# A minibinder on an Erwiniaceae polyketide cyclase

The surface covered by this binder centres on a largely hydrophobic pocket between helices and strands of the target, a polyketide cyclase from Erwiniaceae. Loops with charged, polar and nonpolar residues form its rim. All structures and binding outcomes here come from computation, and none is measured.

Target sequence: MLPCQTVTLTVPRHWLDLYETIWKPECFAKWATGLCTGTLSQEGNYWKTTGPEDSKKIRFTPYNPYGVMDHWITVGSSGREIYMPMRVIANEQGAEIIMVVYQQPFMSDTKFAENVAWVKRDLEQLLHYLTH

Starting binder, 89 residues: SKESKGWFDGYDEEIEKAKKILKLAIETGDEELAKIAKNLLRKSDKFEYKVLLEETAKVVRKNPSKEKIEIAKKFNPKFYKDLIEELKQ

The two are predicted to dock like this:
């Protein structure tokens, strides 16, 4: 059982409209600047980041009627997939985006806090993208 | 120290650092490194735990010694019991 943090964002949009706007893997590159250091490139069932410093493979949940945007990130050569639960849920006429960030094995408390801060920052950028 | 550049920045380095600490604890017989290595193993999940123990087993097999075996036993006595039986053959 891993320690975790829940990160949320309230969006003044109906949850289905929000999900339809952001569900595509290509959309992640527009707001998740800590995950995608360039464009996402599709390679079969995986998507890859194009940055020189850090190579990541990402597997996304396909389109679904439930607002599920879960994804799995592989960092480096380990082959271990990091589970990134992400959901778009209803809040009356608006929506909540919910993510859980798990502290991975061998990850220091400092590195975990930095990772959570990046996820929070990127979610705030998503809100800016949606209201631009 | 270098500021994080994004999601999971430096995580691959943390895994490699953990592998190195385990190897050094076995190779040098350093008791403080062995305590650090045992704590890292305790925090790992089942998959990472097995991978790290297999890495330390490679160190013991490459150049076996009583000292290396005694330190390796501190990480998991049951796991290294089978390795010790294998090495006696």
């Amino acid at each position: 059982m891993l320690p975790c943090q829940t990160v949320t964002l309230t969006v003044p949009r109906h949850w289905l409209d929000l999900y339809e706007t952001i569900w595509k893997p290509e959309c992640f590159a527009k707001w998740a600047t800590g995950l995608c250091t360039g464009t996402l490139s599709q390679e079969g069932n995986y998507w890859k980041t194009t940055g020189p410093e850090d190579s990541k493979k990402i597997r996304f949940t396909p389109y679904n009627p439930y607002g599920v945007m879960d994804h799995w990130i592989t960092v480096g050569s380990s082959g271990r997939e990091i589970y990134m639960p992400m959901r778009v849920i209803a809040n009356e006429q608006g929506a909540e985006i919910i993510m859980v960030v798990y502290q991975q094995p061998f990850m220091s408390d400092t590195k975990f806090a930095e990772n959570v801060a990046w996820v929070k920052r990127d979610l705030e950028q998503l809100l800016h993208y949606l209201t631009h | 120290s270098k500021e994080s550049k994004g999601w999971f920045d430096g995580y691959d380095e943390e895994i490699e650092k953990a592998k190195k600490i385990l190897k050094l604890a076995i190779e040098t017989g350093d008791e403080e490194l062995a305590k650090i290595a045992k704590n890292l193993l305790r925090k790992s999940d089942k998959f990472e735990y097995k991978v790290l123990l297999e890495e330390t087993a490679k160190v013991v097999r490459k150049n076996p010694s009583k000292e290396k075996i005694e330190i390796a036993k501190k990480f998991n006595p049951k796991f290294y019991k089978d390795l010790i039986e294998e090495l006696k053959q």

The binder lays its N-terminal loop into the pocket and its helices against the rim. Each mutant is built from, and compared with, the parent sequence, meaning the best design so far.

## The pocket and the binder's first helix

The first mutant combines Y11->I and E14->M in the binder's first helix. Y11 packs against the target's V75, I82, Q104 and M107 and hydrogen-bonds to the backbone of P105, while E14 rests on target F106. The pair is predicted to weaken binding. No reliable pose emerges. Isoleucine lacks tyrosine's reach and hydroxyl, a plausible cost, though the two mutations cannot be judged separately.

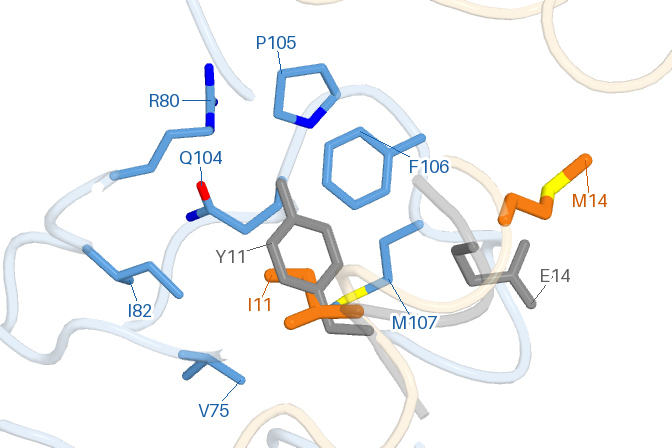
Y11->I and E14->M near target V75, I82, P105 and F106, with old side chains gray, new ones orange and target residues blue. These views use one predicted model apiece and draw its polar contacts as dashes; the text follows the consensus of the predictions, so the two can differ.

Next is W7->Y. The binder's W7 sits among the target's W31, G34, L35, I73, M84, M99, W118 and V119. It hydrogen-bonds to D122 and, through its backbone, to G34 and K56. The mutant is probably looser than the parent sequence, though this prediction carries some doubt. Its placement is uncertain. A single ring may fill the pocket less well than tryptophan's fused rings.

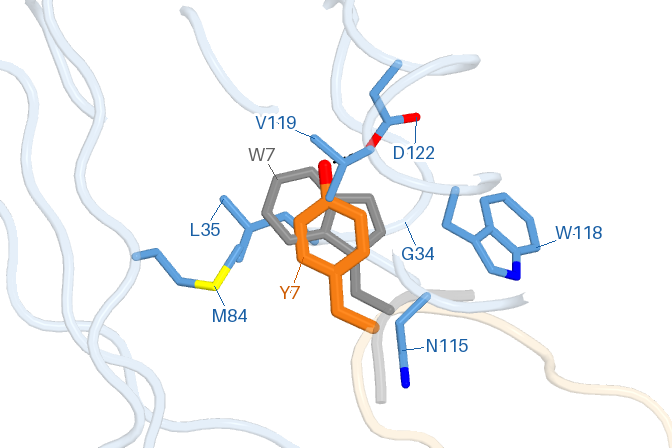
W7->Y among target L35, M84, W118, V119 and D122.

G6->V changes the neighbouring loop residue, a glycine that only grazes the target's G34 and W118. On this prediction, the mutation would make binding weaker. The model cannot dock the mutant with confidence. Glycine permits backbone angles that branched valine resists, so the loop may need that freedom.

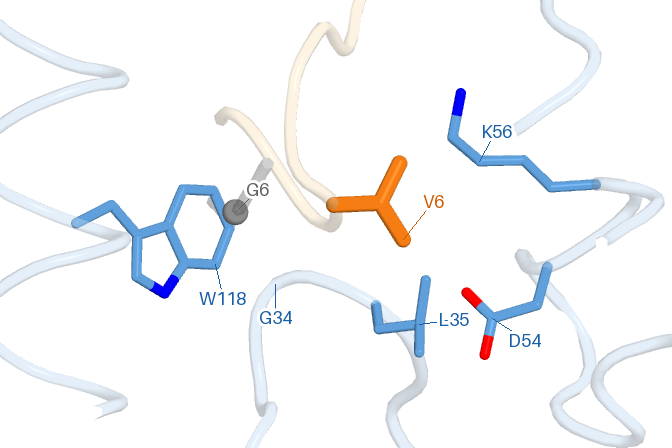
G6->V beside target G34, L35 and W118.

G6->A and F8->N come together. G6 has only its light contacts, whereas F8 packs against the target's I73, V75, I82, M84, M107 and N115, with a backbone hydrogen bond to N115. This pair is expected to weaken the complex greatly. There is no dependable pose. Small, polar asparagine seems ill suited to such greasy surroundings, and alanine may also constrain the loop.

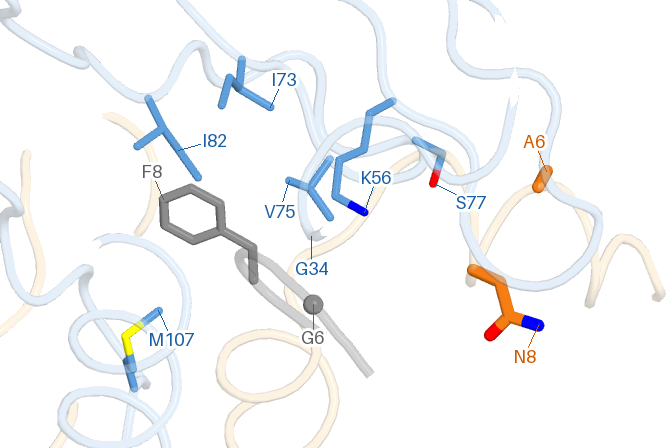
G6->A and F8->N near target G34, I73, V75, I82 and M107, with the mutant laid onto the earlier design's pose.

W7->F is paired with L40->I. W7 occupies the pocket, and L40, in the binder's second helix, leans on target F106. What the pair does, basically, is reduce predicted binding. No trustworthy arrangement results. Phenylalanine is smaller than tryptophan and cannot donate a hydrogen bond to D122, which could explain the loss, but L40->I may share the blame.

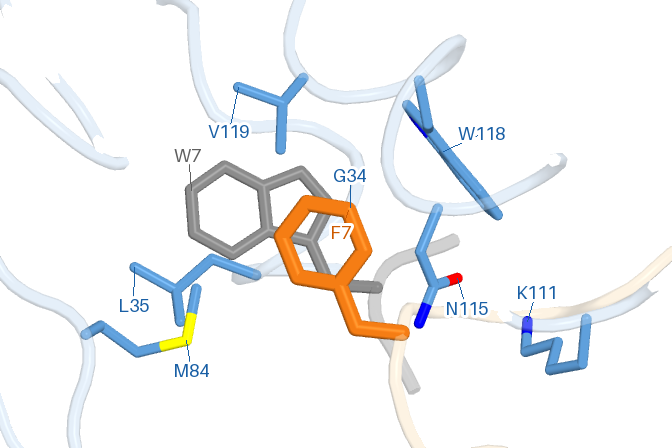
W7->F among target L35, M84, W118 and V119.

## The target loop at E53 and D54

G10->N replaces a binder loop glycine that just brushes the target's K111. The mutation is predicted to improve binding. N10 makes a backbone hydrogen bond to target D54. Binder W7 gains contact with A32 and F8 with Q104, although F8 leaves V75. Asparagine accommodates many of the turns that glycine does, and may settle the loop into a better shape. This mutant becomes the parent sequence.

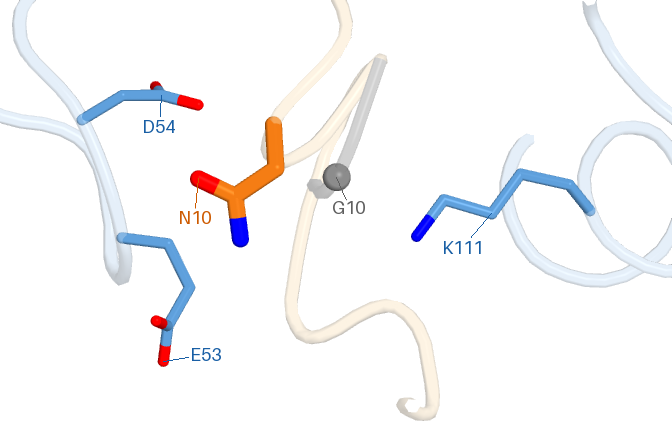
G10->N near target E53, D54 and K111.

The next mutant carries N10->G and E55->K. N10 holds the bond to target D54, while E55, in the binder's third helix, has no lasting target contact. The computed binder is likely far looser than the parent sequence. It has no reliable pose. Undoing the asparagine probably contributes, and the contacts do not reveal what the charge reversal adds.

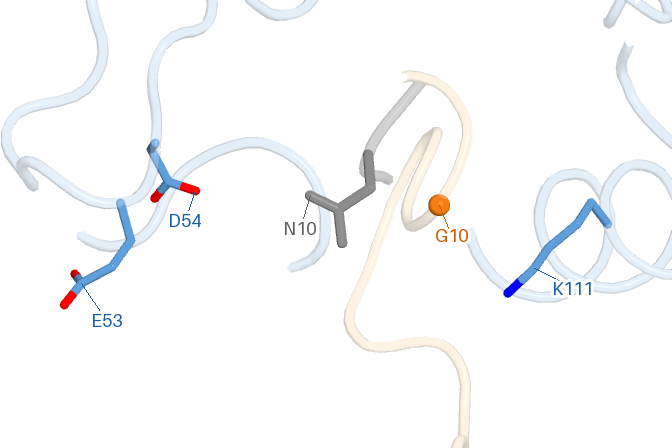
N10->G near target E53, D54 and K111.

## The rim at F106 and the edges of the pocket

K46->E and E48->G both fall in the binder's third helix. K46 makes no steady contact, and E48 lies against the target's P105 and F106. On this prediction, the pair would make binding much stronger. E46 stays clear of the target, and G48 only skims P105 and F106. Binder V51 now reaches F106, and D45 reaches target L2. Taking a carboxylate away from a nonpolar patch may help, but neither mutation is tested alone. Both enter the parent sequence.

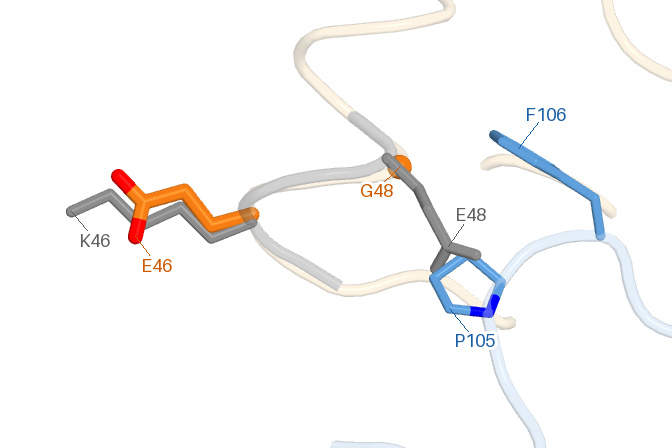
E48->G and K46->E with target P105 and F106, the old binder laid onto the new pose.

S4->R and S44->Y alter separate binder loops. S4 nestles against target E114, with backbone hydrogen bonds to E114 and W118, while S44 lightly touches the target's M1, L2, P105 and F106. Note that the pair is expected to weaken the complex sharply. The model finds no convincing placement. Arginine might seem a natural partner for E114, but either bulky newcomer could crowd a site that serine fits.

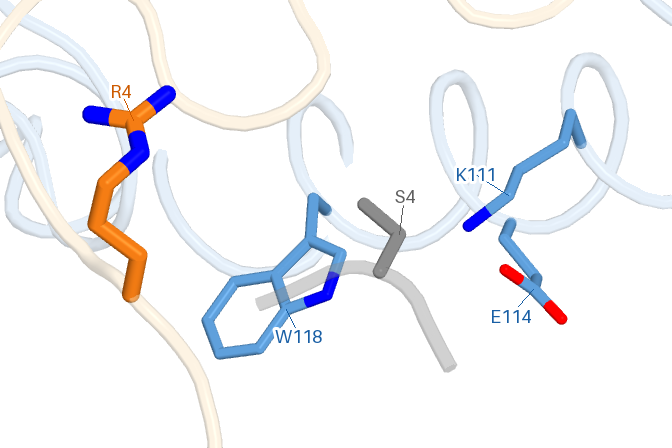
S4->R near target K111, E114 and W118, with the mutant laid onto the earlier design's pose.

W7->S changes the binder tryptophan that packs throughout the pocket and bonds to the target's G34 and D122. What this does, basically, is cut predicted binding severely. The pose is again unresolved. Serine would leave most of the cavity empty, supporting the inference from tyrosine and phenylalanine that this site favors a large ring system.

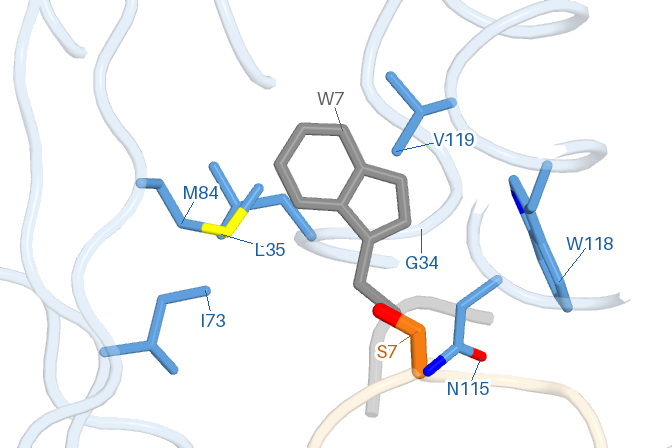
W7->S among target L35, I73, M84, W118 and V119.

D9->S comes with V51->R. Binder D9 forms a salt bridge with target K56 but also lies near the like charges of E53 and D54. V51 packs against target F106. The pair is predicted to weaken binding greatly. S9 hydrogen-bonds to E53, but the salt bridge is gone and R51 finds no stable partner. Binder K2 also loses a salt bridge to E53, and S4 loses its backbone bonds. Any relief from repulsion is apparently outweighed, though we cannot say which mutation costs more.

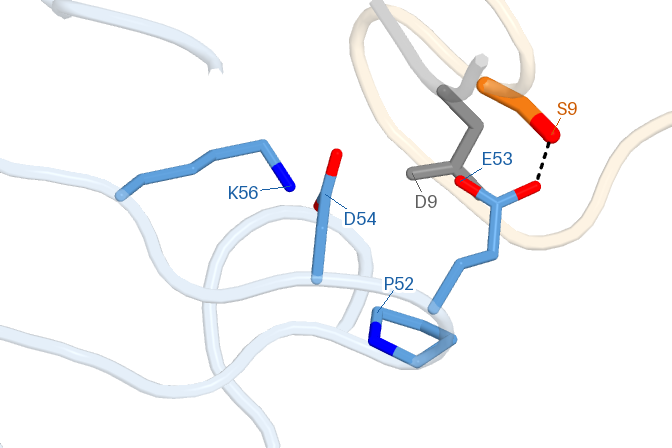
D9->S beside target P52, E53, D54 and K56.

## The target loop from G76 to R80

Consider D12->Q with F47->I. Binder D12 touches target G76 and hydrogen-bonds to the side chain of S77 and the backbones of S77 and S78. F47 lies against target R80. By the prediction, this binder is likely much looser than the parent sequence. No credible pose is found. Glutamine is longer than aspartate and uncharged, and isoleucine has no aromatic face, so either could disturb the fit against this loop.

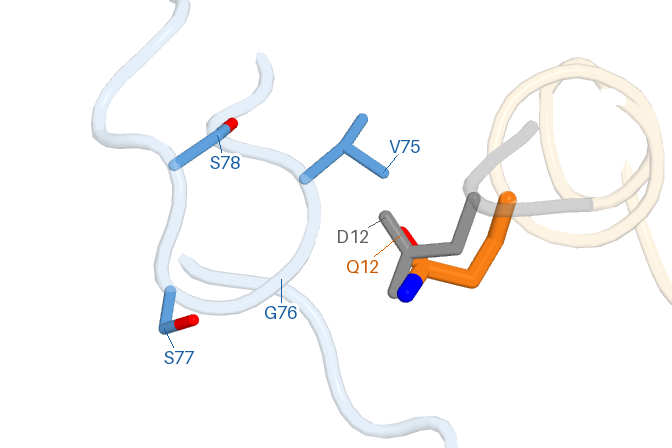
D12->Q beside target V75, G76, S77 and S78.

F47->V changes only the binder ring that rests on target R80. On this prediction, it would make binding far weaker. V47 touches P105 instead, while binder D9 loses its salt bridge to K56 and D12 its bonds to S77. A flat aromatic ring can stack against arginine as a short branched side chain cannot, which may also account for part of the result with isoleucine.

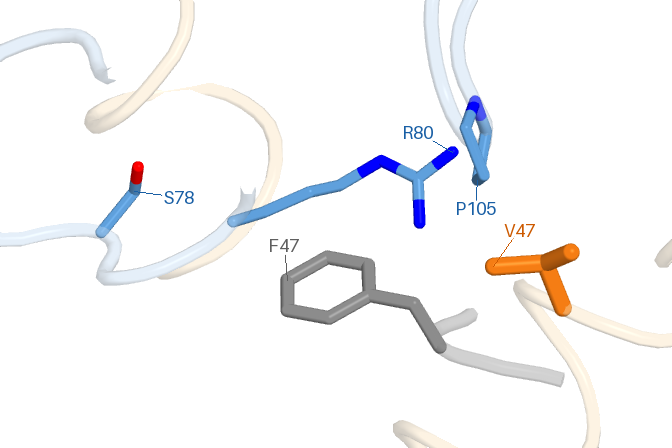
F47->V near target S78, R80 and P105.

G48->L is combined with I69->L. G48 has only glancing contact with the target's P105 and F106, and I69, in the binder's fourth helix, has no regular target contact. The pair is expected to strengthen the complex. L48 packs against R80, P105 and F106, while L69 remains off the interface. Binder I15 also reaches R80, and W7 regains its backbone bond to K56. D12 loses its bonds to S77, so those appear dispensable.

Leucine offers a nonpolar surface where glutamate brought charge and glycine left a gap, and it suits a helix. That is the likeliest explanation, although I69->L may contribute. Both mutations join the parent sequence.

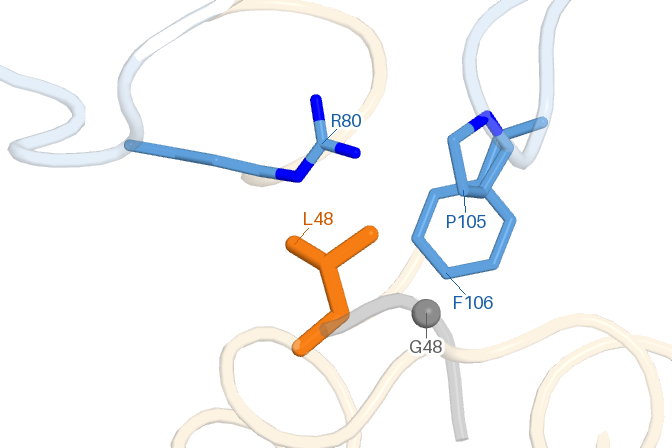
G48->L against target R80, P105 and F106.

## The binder's N-terminal loop

F8->Y adds a hydroxyl to the binder ring that now touches the target's I82, M84, Q104, M107 and N115. Its effect, basically, is to lower predicted binding steeply. Y8 contacts only V75 and I82, and the backbone bond to N115 disappears, as do those from binder S4 to E114 and W118. The site seems to lack either room or a partner for the hydroxyl, displacing the loop.

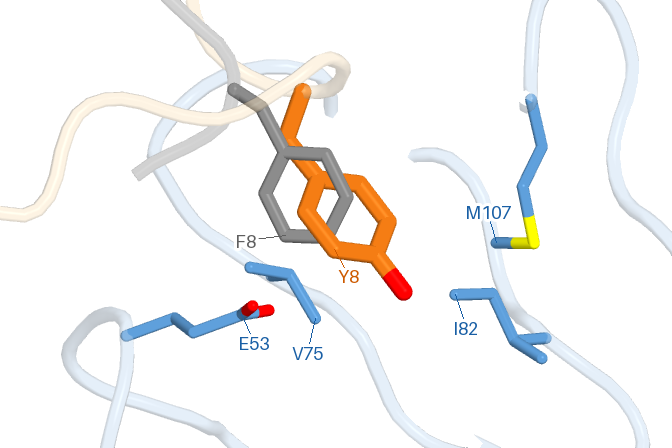
F8->Y near target V75, I82 and M107, with the old binder laid onto the new pose.

E3->K is paired with N10->G. Binder E3 sits near the like charge of target E114, and N10 bonds to D54. The pair is predicted to weaken binding. Neither K3 nor G10 keeps a steady contact, and binder W7 and D9 lose their links to target K56. The lysine removes a repulsion without forming a salt bridge. Given the earlier gain from G10->N alone, the glycine is the likelier cause.

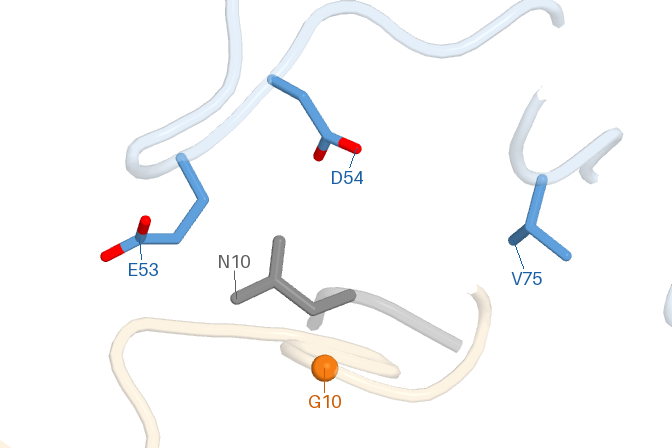
N10->G near target E53, D54 and V75.

F8->M and D12->S change the binder's ring beside target I82, M84 and M107, and its aspartate against V75 and S78. The modelled binder is likely far looser than the parent sequence. It cannot be placed reliably. Methionine is hydrophobic but flexible, and may not reproduce the flat shape of phenylalanine, although the serine's share is unknown.

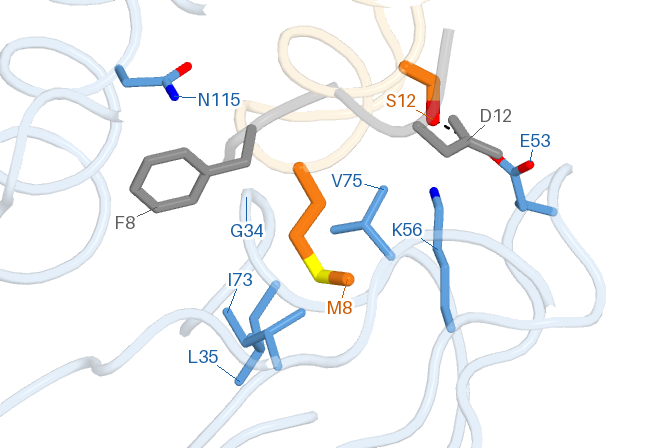
F8->M and D12->S, with target K56, I73, V75 and N115 among the residues drawn.

## The whole interface

The best design carries G10->N, K46->E, E48->L and I69->L relative to the start. It is predicted to bind far better, with a confidently modelled interface.

Final sequence: SKESKGWFDNYDEEIEKAKKILKLAIETGDEELAKIAKNLLRKSDEFLYKVLLEETAKVVRKNPSKEKLEIAKKFNPKFYKDLIEELKQ

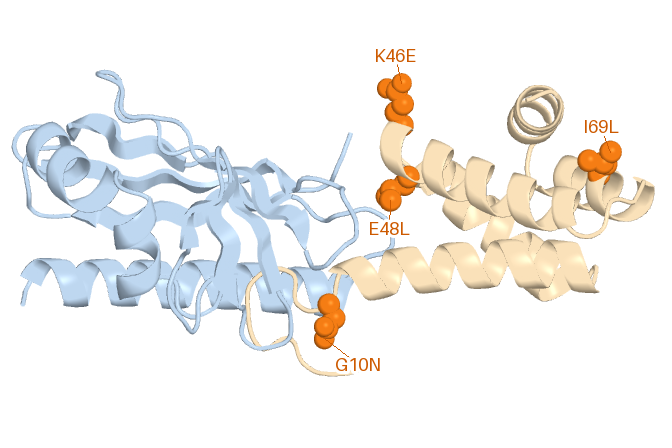
The final complex, with the target pale blue, the binder pale orange and side chains that differ from the start as orange spheres.

The predictions favor a binder that puts tryptophan at position 7, filling the pocket and bonding to target D122, and phenylalanine at position 8, against target I82, M84 and M107. Around them, the loop does best with glycine at 6 and asparagine at 10. Keeping binder S4, D9, Y11 and D12 also looks prudent, though each is changed only alongside another mutation.

On the rim, the predictions favor an aromatic ring at binder position 47 against target R80, and a nonpolar leucine at 48 against P105 and F106. Binder A18 and L40 also cover F106, and D45 pairs with R80. E46 and L69 are carried along without evidence of their own.

The changes to avoid, on these predictions, are smaller side chains at binder positions 7 and 47, polar groups at 8, branching at 6 and probably charge against target F106. Even a swap as modest as phenylalanine to tyrosine can be too much for this pocket.